# Side-chain variants of a minibinder against an FtsK gamma domain-containing protein

The surface covered by this 93-residue minibinder is made of helices and adjoining loops, with a mixture of nonpolar, polar and charged side chains. It belongs to an FtsK gamma domain-containing protein from Micrococcaceae, and the sequence shown may be just one domain of it. All structures and effects on binding described here are computed predictions, not laboratory measurements.

Target sequence: MLSDEDRDLLLQATELVVTTQFGSTPMLQRKLDLSYAQAERIMQVLESHQVVGSAQEPRPREVMVSVDRLASVLDRLKGEGGAP

Starting binder: SEFLEGLPLPGETEEETIERIKKLTKEWFETASKILKPEEVVEVLDYNVKRIIRKNNGNLSPAQKVLVRLLREDIQKVVKKDKAAAAMWKALQ

Predicted starting complex, target first:
């Protein structure tokens, strides 16, 4: 179970990645004021939810959700994070 | 994403698809430029140009040709104004 803080970070990361179409761990680090390890852990969670593709260092991860589907993916993540 | 595939919506003419792509590409570029560093904008634009060409084996529709042209134009706009973006562009070649 993710904490409320971790869920908020996950949702913010999802919004950043989908709106920019840029699956970058350094970008999340900067925008959310996270360590590399924290940002990479979030990216791994997003990968497990099929929001981004696998790591392709040094290239960014593929973003697998289109901009017009942002609201539905956020709702899905809220439901999965909040539901047993 | 759907607009970054250059594909028509059901019932769209080719002209309607092209106009929609022009509008959405402009809106995306404005949004991404507010969030990303200039060199990151270049990286995303280049990635998508290559992806569109690869997924279609170089056989692009008229709308997809317009999309690729617009993305390449946006790359040059950023590269012209920012040294880090120019360095990123050179590295991606």
């Amino acid at each position: 179970m993710l904490s409320d803080e971790d869920r908020d970070l996950l949702l913010q990361a999802t919004e950043l990645v989908v709106t920019t179409q840029f699956g970058s761990t350094p970008m999340l680090q900067r925008k959310l004021d996270l360590s590399y390890a924290q940002a990479e852990r979030i990216m791994q969670v997003l990968e497990s939810h099929q929001v981004v593709g696998s790591a392709q260092e040094p290239r960014p991860r593929e973003v697998m959700v289109s901009v017009d589907r942002l609201a539905s993916v956020l709702d899905r993540l809220k439901g999965e994070g909040g539901a047993p | 994403s759907e607009f970054l595939e250059g594909l028509p919506l059901p019932g769209e003419t080719e002209e309607e698809t092209i106009e929609r792509i022009k509008k959405l590409t402009k809106e995306w570029f404005e949004t991404a430029s507010k969030i990303l560093k200039p060199e990151e904008v270049v990286e995303v634009l280049d990635y998508n140009v290559k992806r569109i060409i690869r997924k279609n084996n170089g056989n692009l529709s008229p709308a997809q040709k317009v999309l690729v042209r617009l993305l390449r134009e946006d790359i040059q706009k950023v590269v012209k104004k920012d040294k880090a973006a120019a360095a990123m562009w050179k590295a991606l070649q």

Each round mutates the working design, the best binder so far, and is compared with it.

## Round 1

Two mutations enter the binder's second helix: E to W at position 40 and E to L at position 43. Both glutamates lie against target F22, and E40 forms a salt bridge with target R30. The pair is predicted to destabilize the complex greatly. W40 reaches target F22, P26, M27 and R30, while L43 stays on F22. The wider contact probably cannot replace the salt bridge, although the two mutations are not separated here.

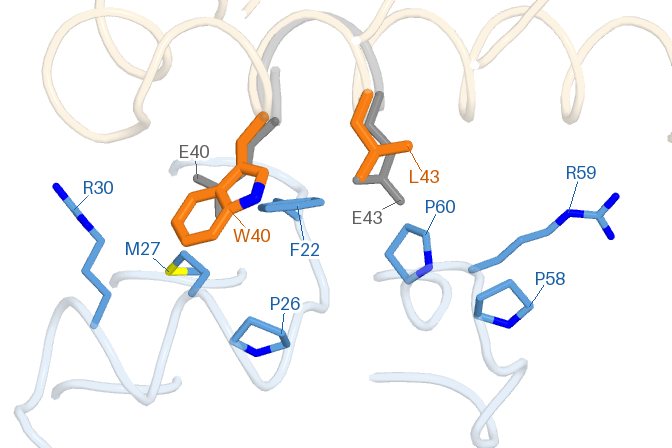
E to W at position 40 and E to L at position 43, with old side chains gray, new ones orange, and target residues including F22, P26, M27 and R30 blue. In every panel, a dashed line is a polar contact in that particular model; the discussion ignores those that don't recur across predictions.

## Round 2

The mutation E to M at position 40 alone replaces the partner of target F22 and R30. The modelled interaction gets much weaker. Methionine rests against target M27 and R30, and binder I35, L36 and K37 each lose a contact. A neutral side chain cannot pair with the arginine's charge, which may loosen this region.

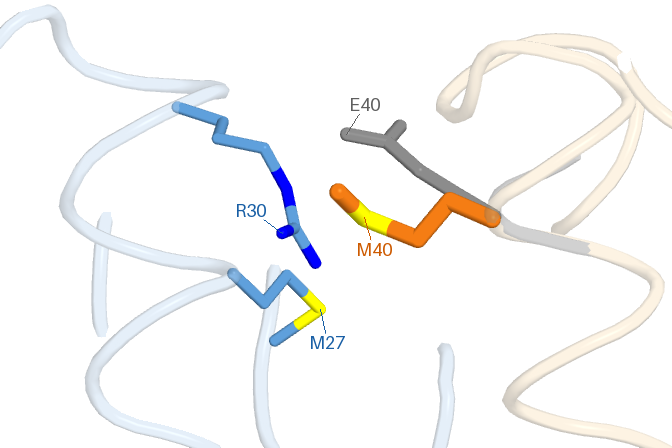
E to M at position 40 near target M27 and R30, with the old binder laid onto the new pose.

## Round 3

E to V at position 40 puts a short, branched residue in place of the glutamate bridging to target R30. The predicted loss is large. The variant has no reliably modelled pose, so the missing charge is only a plausible cause.

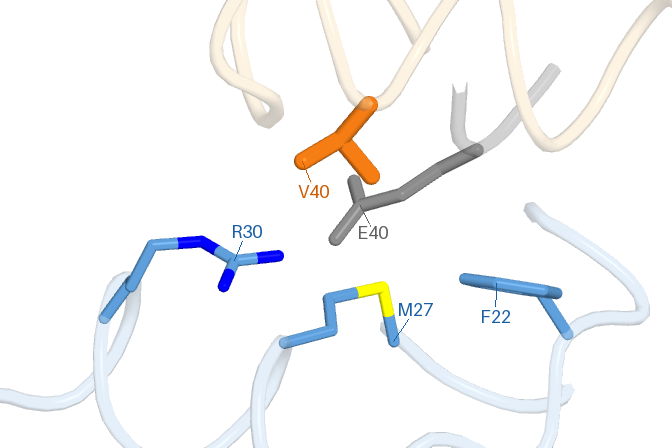
E to V at position 40, with target F22, M27 and R30.

## Round 4

L to S at position 36 changes a binder loop residue that nestles against target T20, F22 and M27. This is predicted to destabilize the complex severely. The binder's placement becomes uncertain, but serine is presumably too small and polar to cover that largely nonpolar patch.

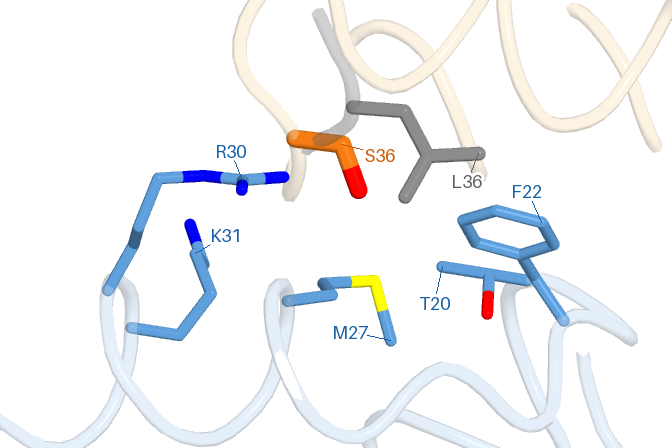
L to S at position 36, with target T20, F22, M27, R30 and K31.

## Round 5

With E to Q at position 40, the carboxylate beside target F22 and R30 becomes an amide. The modelled interaction is far weaker, and no dependable pose emerges. Because glutamine keeps nearly the same size and shape, the result points to the negative charge as the important feature.

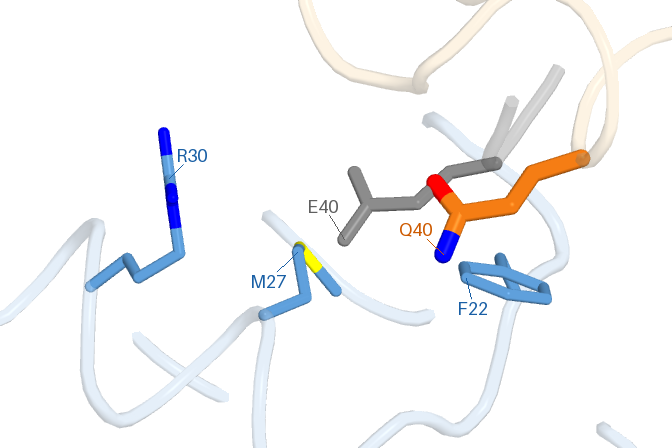
E to Q at position 40, beside target F22, M27 and R30.

## Round 6

E to L at position 40 places a hydrocarbon side chain where glutamate meets target F22 and R30. A large predicted loss follows. Contacts cannot be assigned with confidence, though the outcome fits a need for the salt bridge. The starting binder remains the working design.

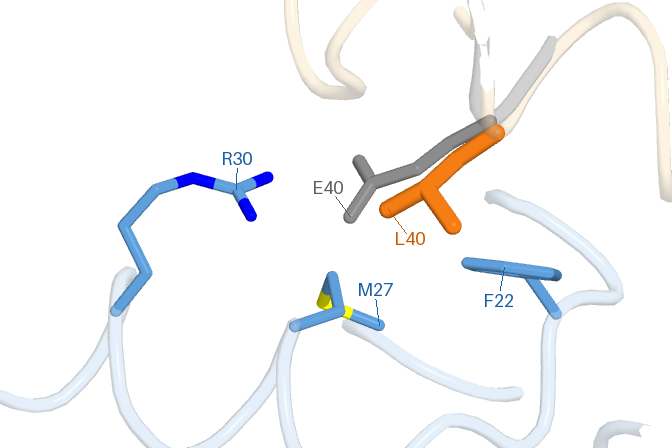
E to L at position 40, laid onto the earlier design's pose, with target F22, M27 and R30.

## Round 7

S to N at position 1 alters the binder's first residue, which touches target S66. The mutation is predicted to stabilize the complex and is carried forward. N1 hydrogen-bonds to target Q21 and S66 and to the backbone of V63 and V65, while lying along M64 to S66. Its longer side chain, with both donor and acceptor groups, likely reaches partners that serine cannot.

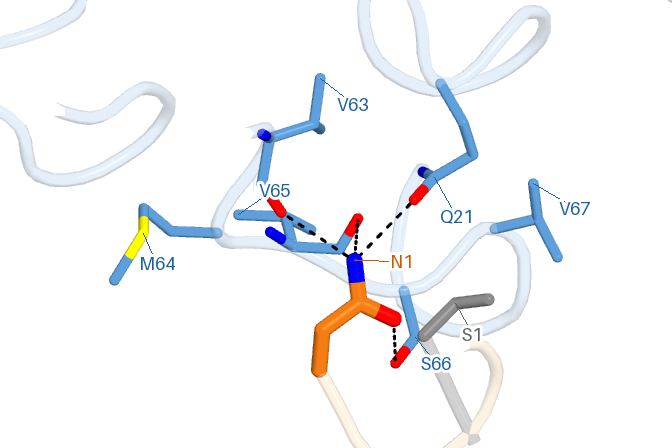
S to N at position 1, with target Q21 and V63 through V67.

## Round 8

L to T at position 36 exchanges the leucine covering target T20, F22 and M27. The modelled interaction weakens sharply. Threonine only grazes target T20, M27 and K31, and binder E40 loses its contact with target F22. As with serine, a shorter, more polar side chain seems unable to fill the site.

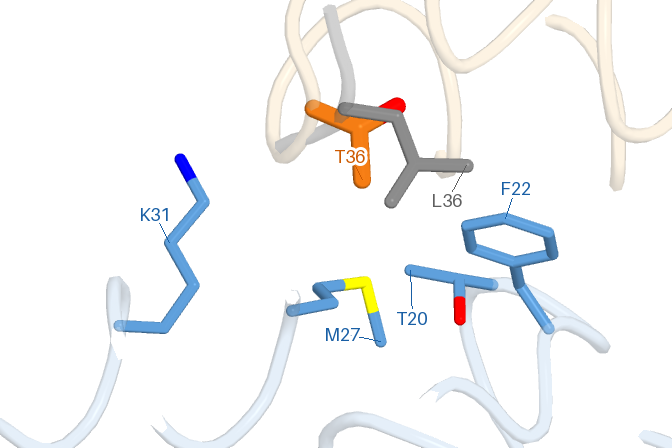
L to T at position 36, with target T20, F22, M27 and K31.

## Round 9

This round combines F to G at position 3 with I to V at position 35. Binder F3 touches target V67 and binder I35 touches target T20, and their backbones hydrogen-bond to target S66 and K31, respectively. The result is a predicted loss. V35 still meets T20, but G3 makes no lasting contact, and binder N1 loses several interactions. Glycine may make the terminus too flexible, though valine could also contribute.

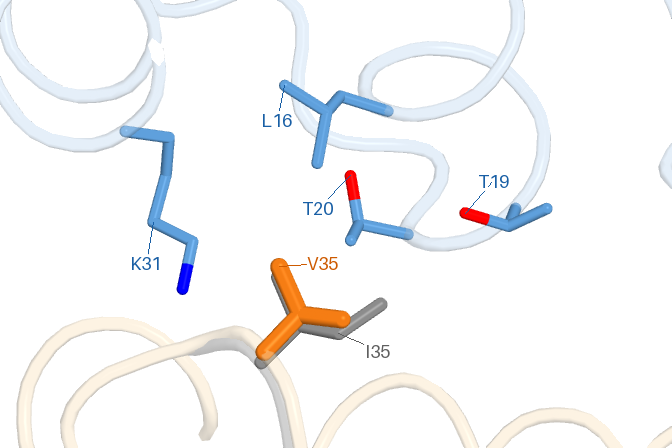
I to V at position 35, with target L16, T19, T20 and K31.

## Round 10

A to W at position 32 enlarges a residue in the binder's first helix that just brushes target T20. It is predicted to destabilize the complex strongly. W32 lies against target T19 and T20, but binder N1 loses its hydrogen bonds to target Q21 and V63. The bulky ring probably shifts the binder at the expense of contacts elsewhere.

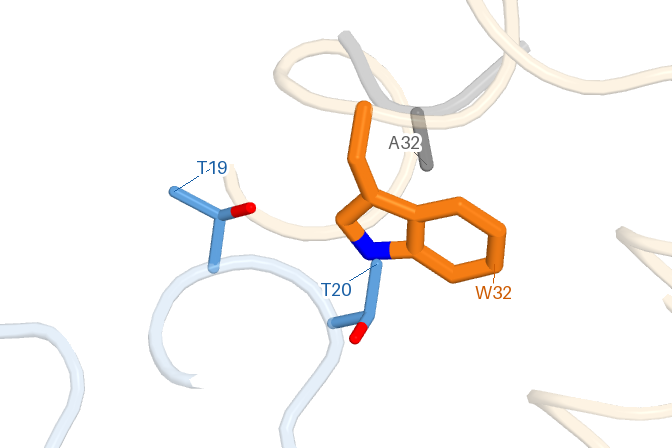
A to W at position 32 near target T19 and T20, with the old binder laid onto the new pose.

## Round 11

F to Q at position 3 accompanies L to N at position 36. The phenylalanine contacts target S66 and V67, and the leucine target T20, F22 and M27. The modelled interaction gets much weaker, with no trustworthy pose. A polar residue at position 36 is a likely cause given rounds 4 and 8, but its share is not isolated.

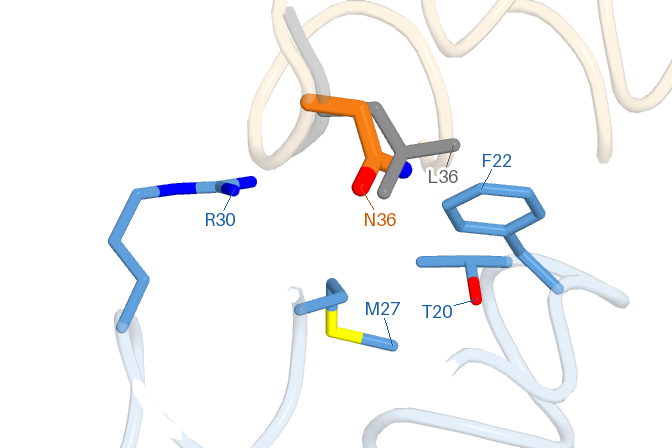
L to N at position 36, laid onto the earlier design's pose, with target T20, F22, M27 and R30.

## Round 12

E to W at position 40, now on its own, replaces the glutamate that contacts target F22 and R30. The predicted loss is large. Tryptophan again spreads over target F22, P26, M27 and R30. Even with binder E43 retained, extra nonpolar contact appears to be no substitute for charge pairing.

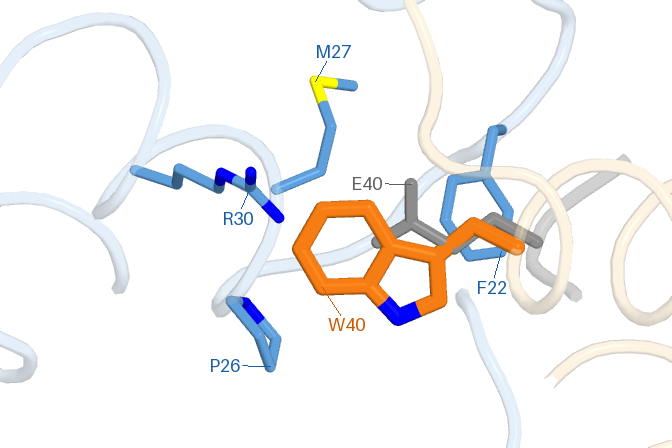
E to W at position 40, with target F22, P26, M27 and R30.

## Round 13

The mutations are N to V at position 1 and I to L at position 35. The asparagine hydrogen-bonds to target Q21, V63, V65 and S66, and the isoleucine contacts target T20 and K31. Together the changes are predicted to destabilize the complex. L35 preserves both contacts, whereas V1 merely skims S66. Valine's lack of a hydrogen-bonding side chain is the likelier explanation.

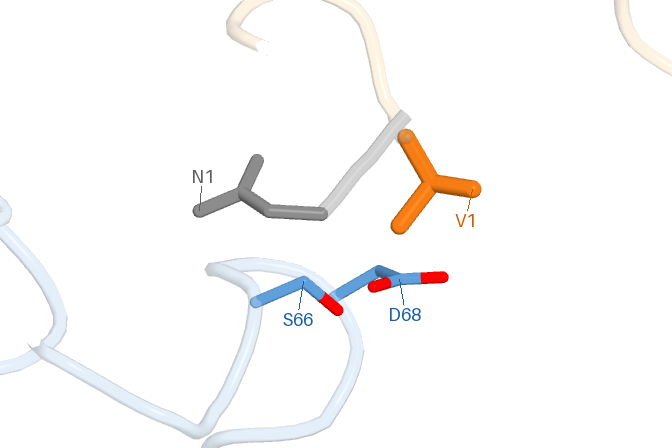
N to V at position 1 near target S66 and D68, with the old binder laid onto the new pose.

## Round 14

N to Q at position 48 lengthens a residue in the binder's second helix that is in faint contact with target Q21. The modelled interaction gets stronger, and this variant becomes the working design. Q48 hydrogen-bonds to the backbone of Q21, probably because the extra methylene brings its amide within range. Binder I35 also gains contact with target T19, and binder E40 with target M27.

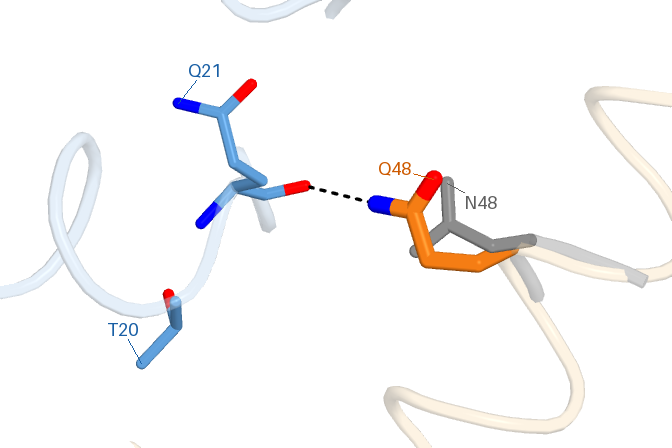
N to Q at position 48 near target T20 and Q21, with the old binder laid onto the new pose.

## Round 15

I to L at position 35 is paired with R to F at position 54. The isoleucine contacts target T19, T20 and K31, while the arginine sits against the like-charged target R59. Predicted binding is essentially unchanged, and neither mutation is kept. L35 retains T19 and K31, and F54 has no persistent target partner. Relief of charge repulsion may be offset by lost packing, or both changes may matter little.

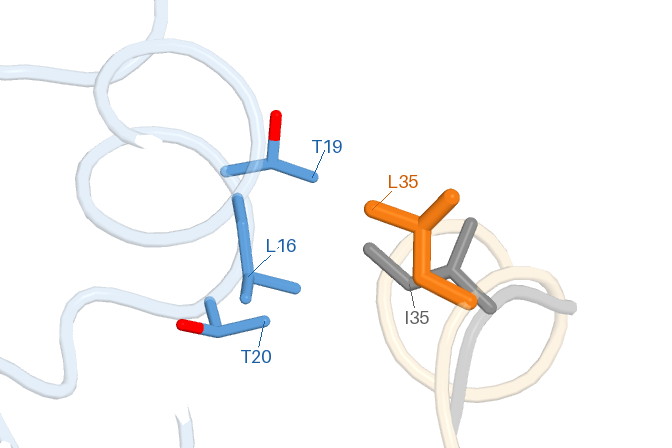
I to L at position 35, with target L16, T19 and T20.

## Round 16

E to N at position 2 and A to L at position 32 change two residues with no steady target contact in the working design. The pair brings a predicted gain and is retained. N2 hydrogen-bonds to target Q21 and touches target S66, taking over both contacts from binder N1. L32 settles against target T20, and binder R51 gains a salt bridge with target E62. Leucine may fit where tryptophan is too bulky, but neither mutation can be credited alone.

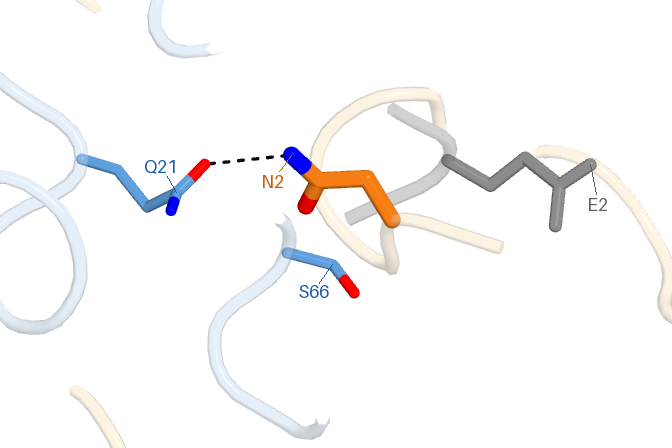
E to N at position 2, with target Q21 and S66.

## The final design

The best design overall comes from round 16 and shows a large predicted gain over the start. It carries S to N at position 1, E to N at position 2, A to L at position 32 and N to Q at position 48.

Final binder: NNFLEGLPLPGETEEETIERIKKLTKEWFETLSKILKPEEVVEVLDYQVKRIIRKNNGNLSPAQKVLVRLLREDIQKVVKKDKAAAAMWKALQ

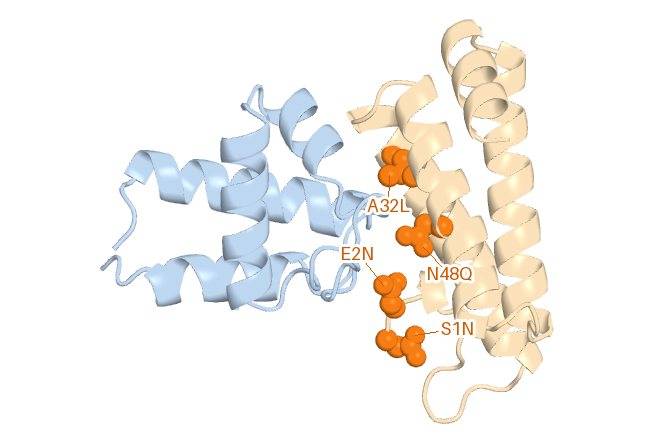
The whole final complex, with the target pale blue, the binder pale orange and side chains that differ from the start as orange spheres.

## What the target wants from a binder

The predictions most clearly favor glutamate at binder position 40, which pairs with target R30 and K31 in the final model, and leucine at position 36, covering target T20 and M27. They also favor amides within reach of the target's loops: glutamine at position 48 and asparagine at the amino terminus, where N2 holds the final contacts. Binder N2 and L32 are supported only as a pair, and position 35 appears to accept isoleucine or leucine.

Other contacts are not tested individually. Binder W28 lies along target T19 to Q21, binder E43, V44 and Y47 gather around target F22, and binder R51 pairs with target E62.

The predictions disfavor neutral residues at position 40, small polar residues at position 36 and tryptophan at position 32. Less certainly, they also argue against valine at position 1 and glycine at position 3.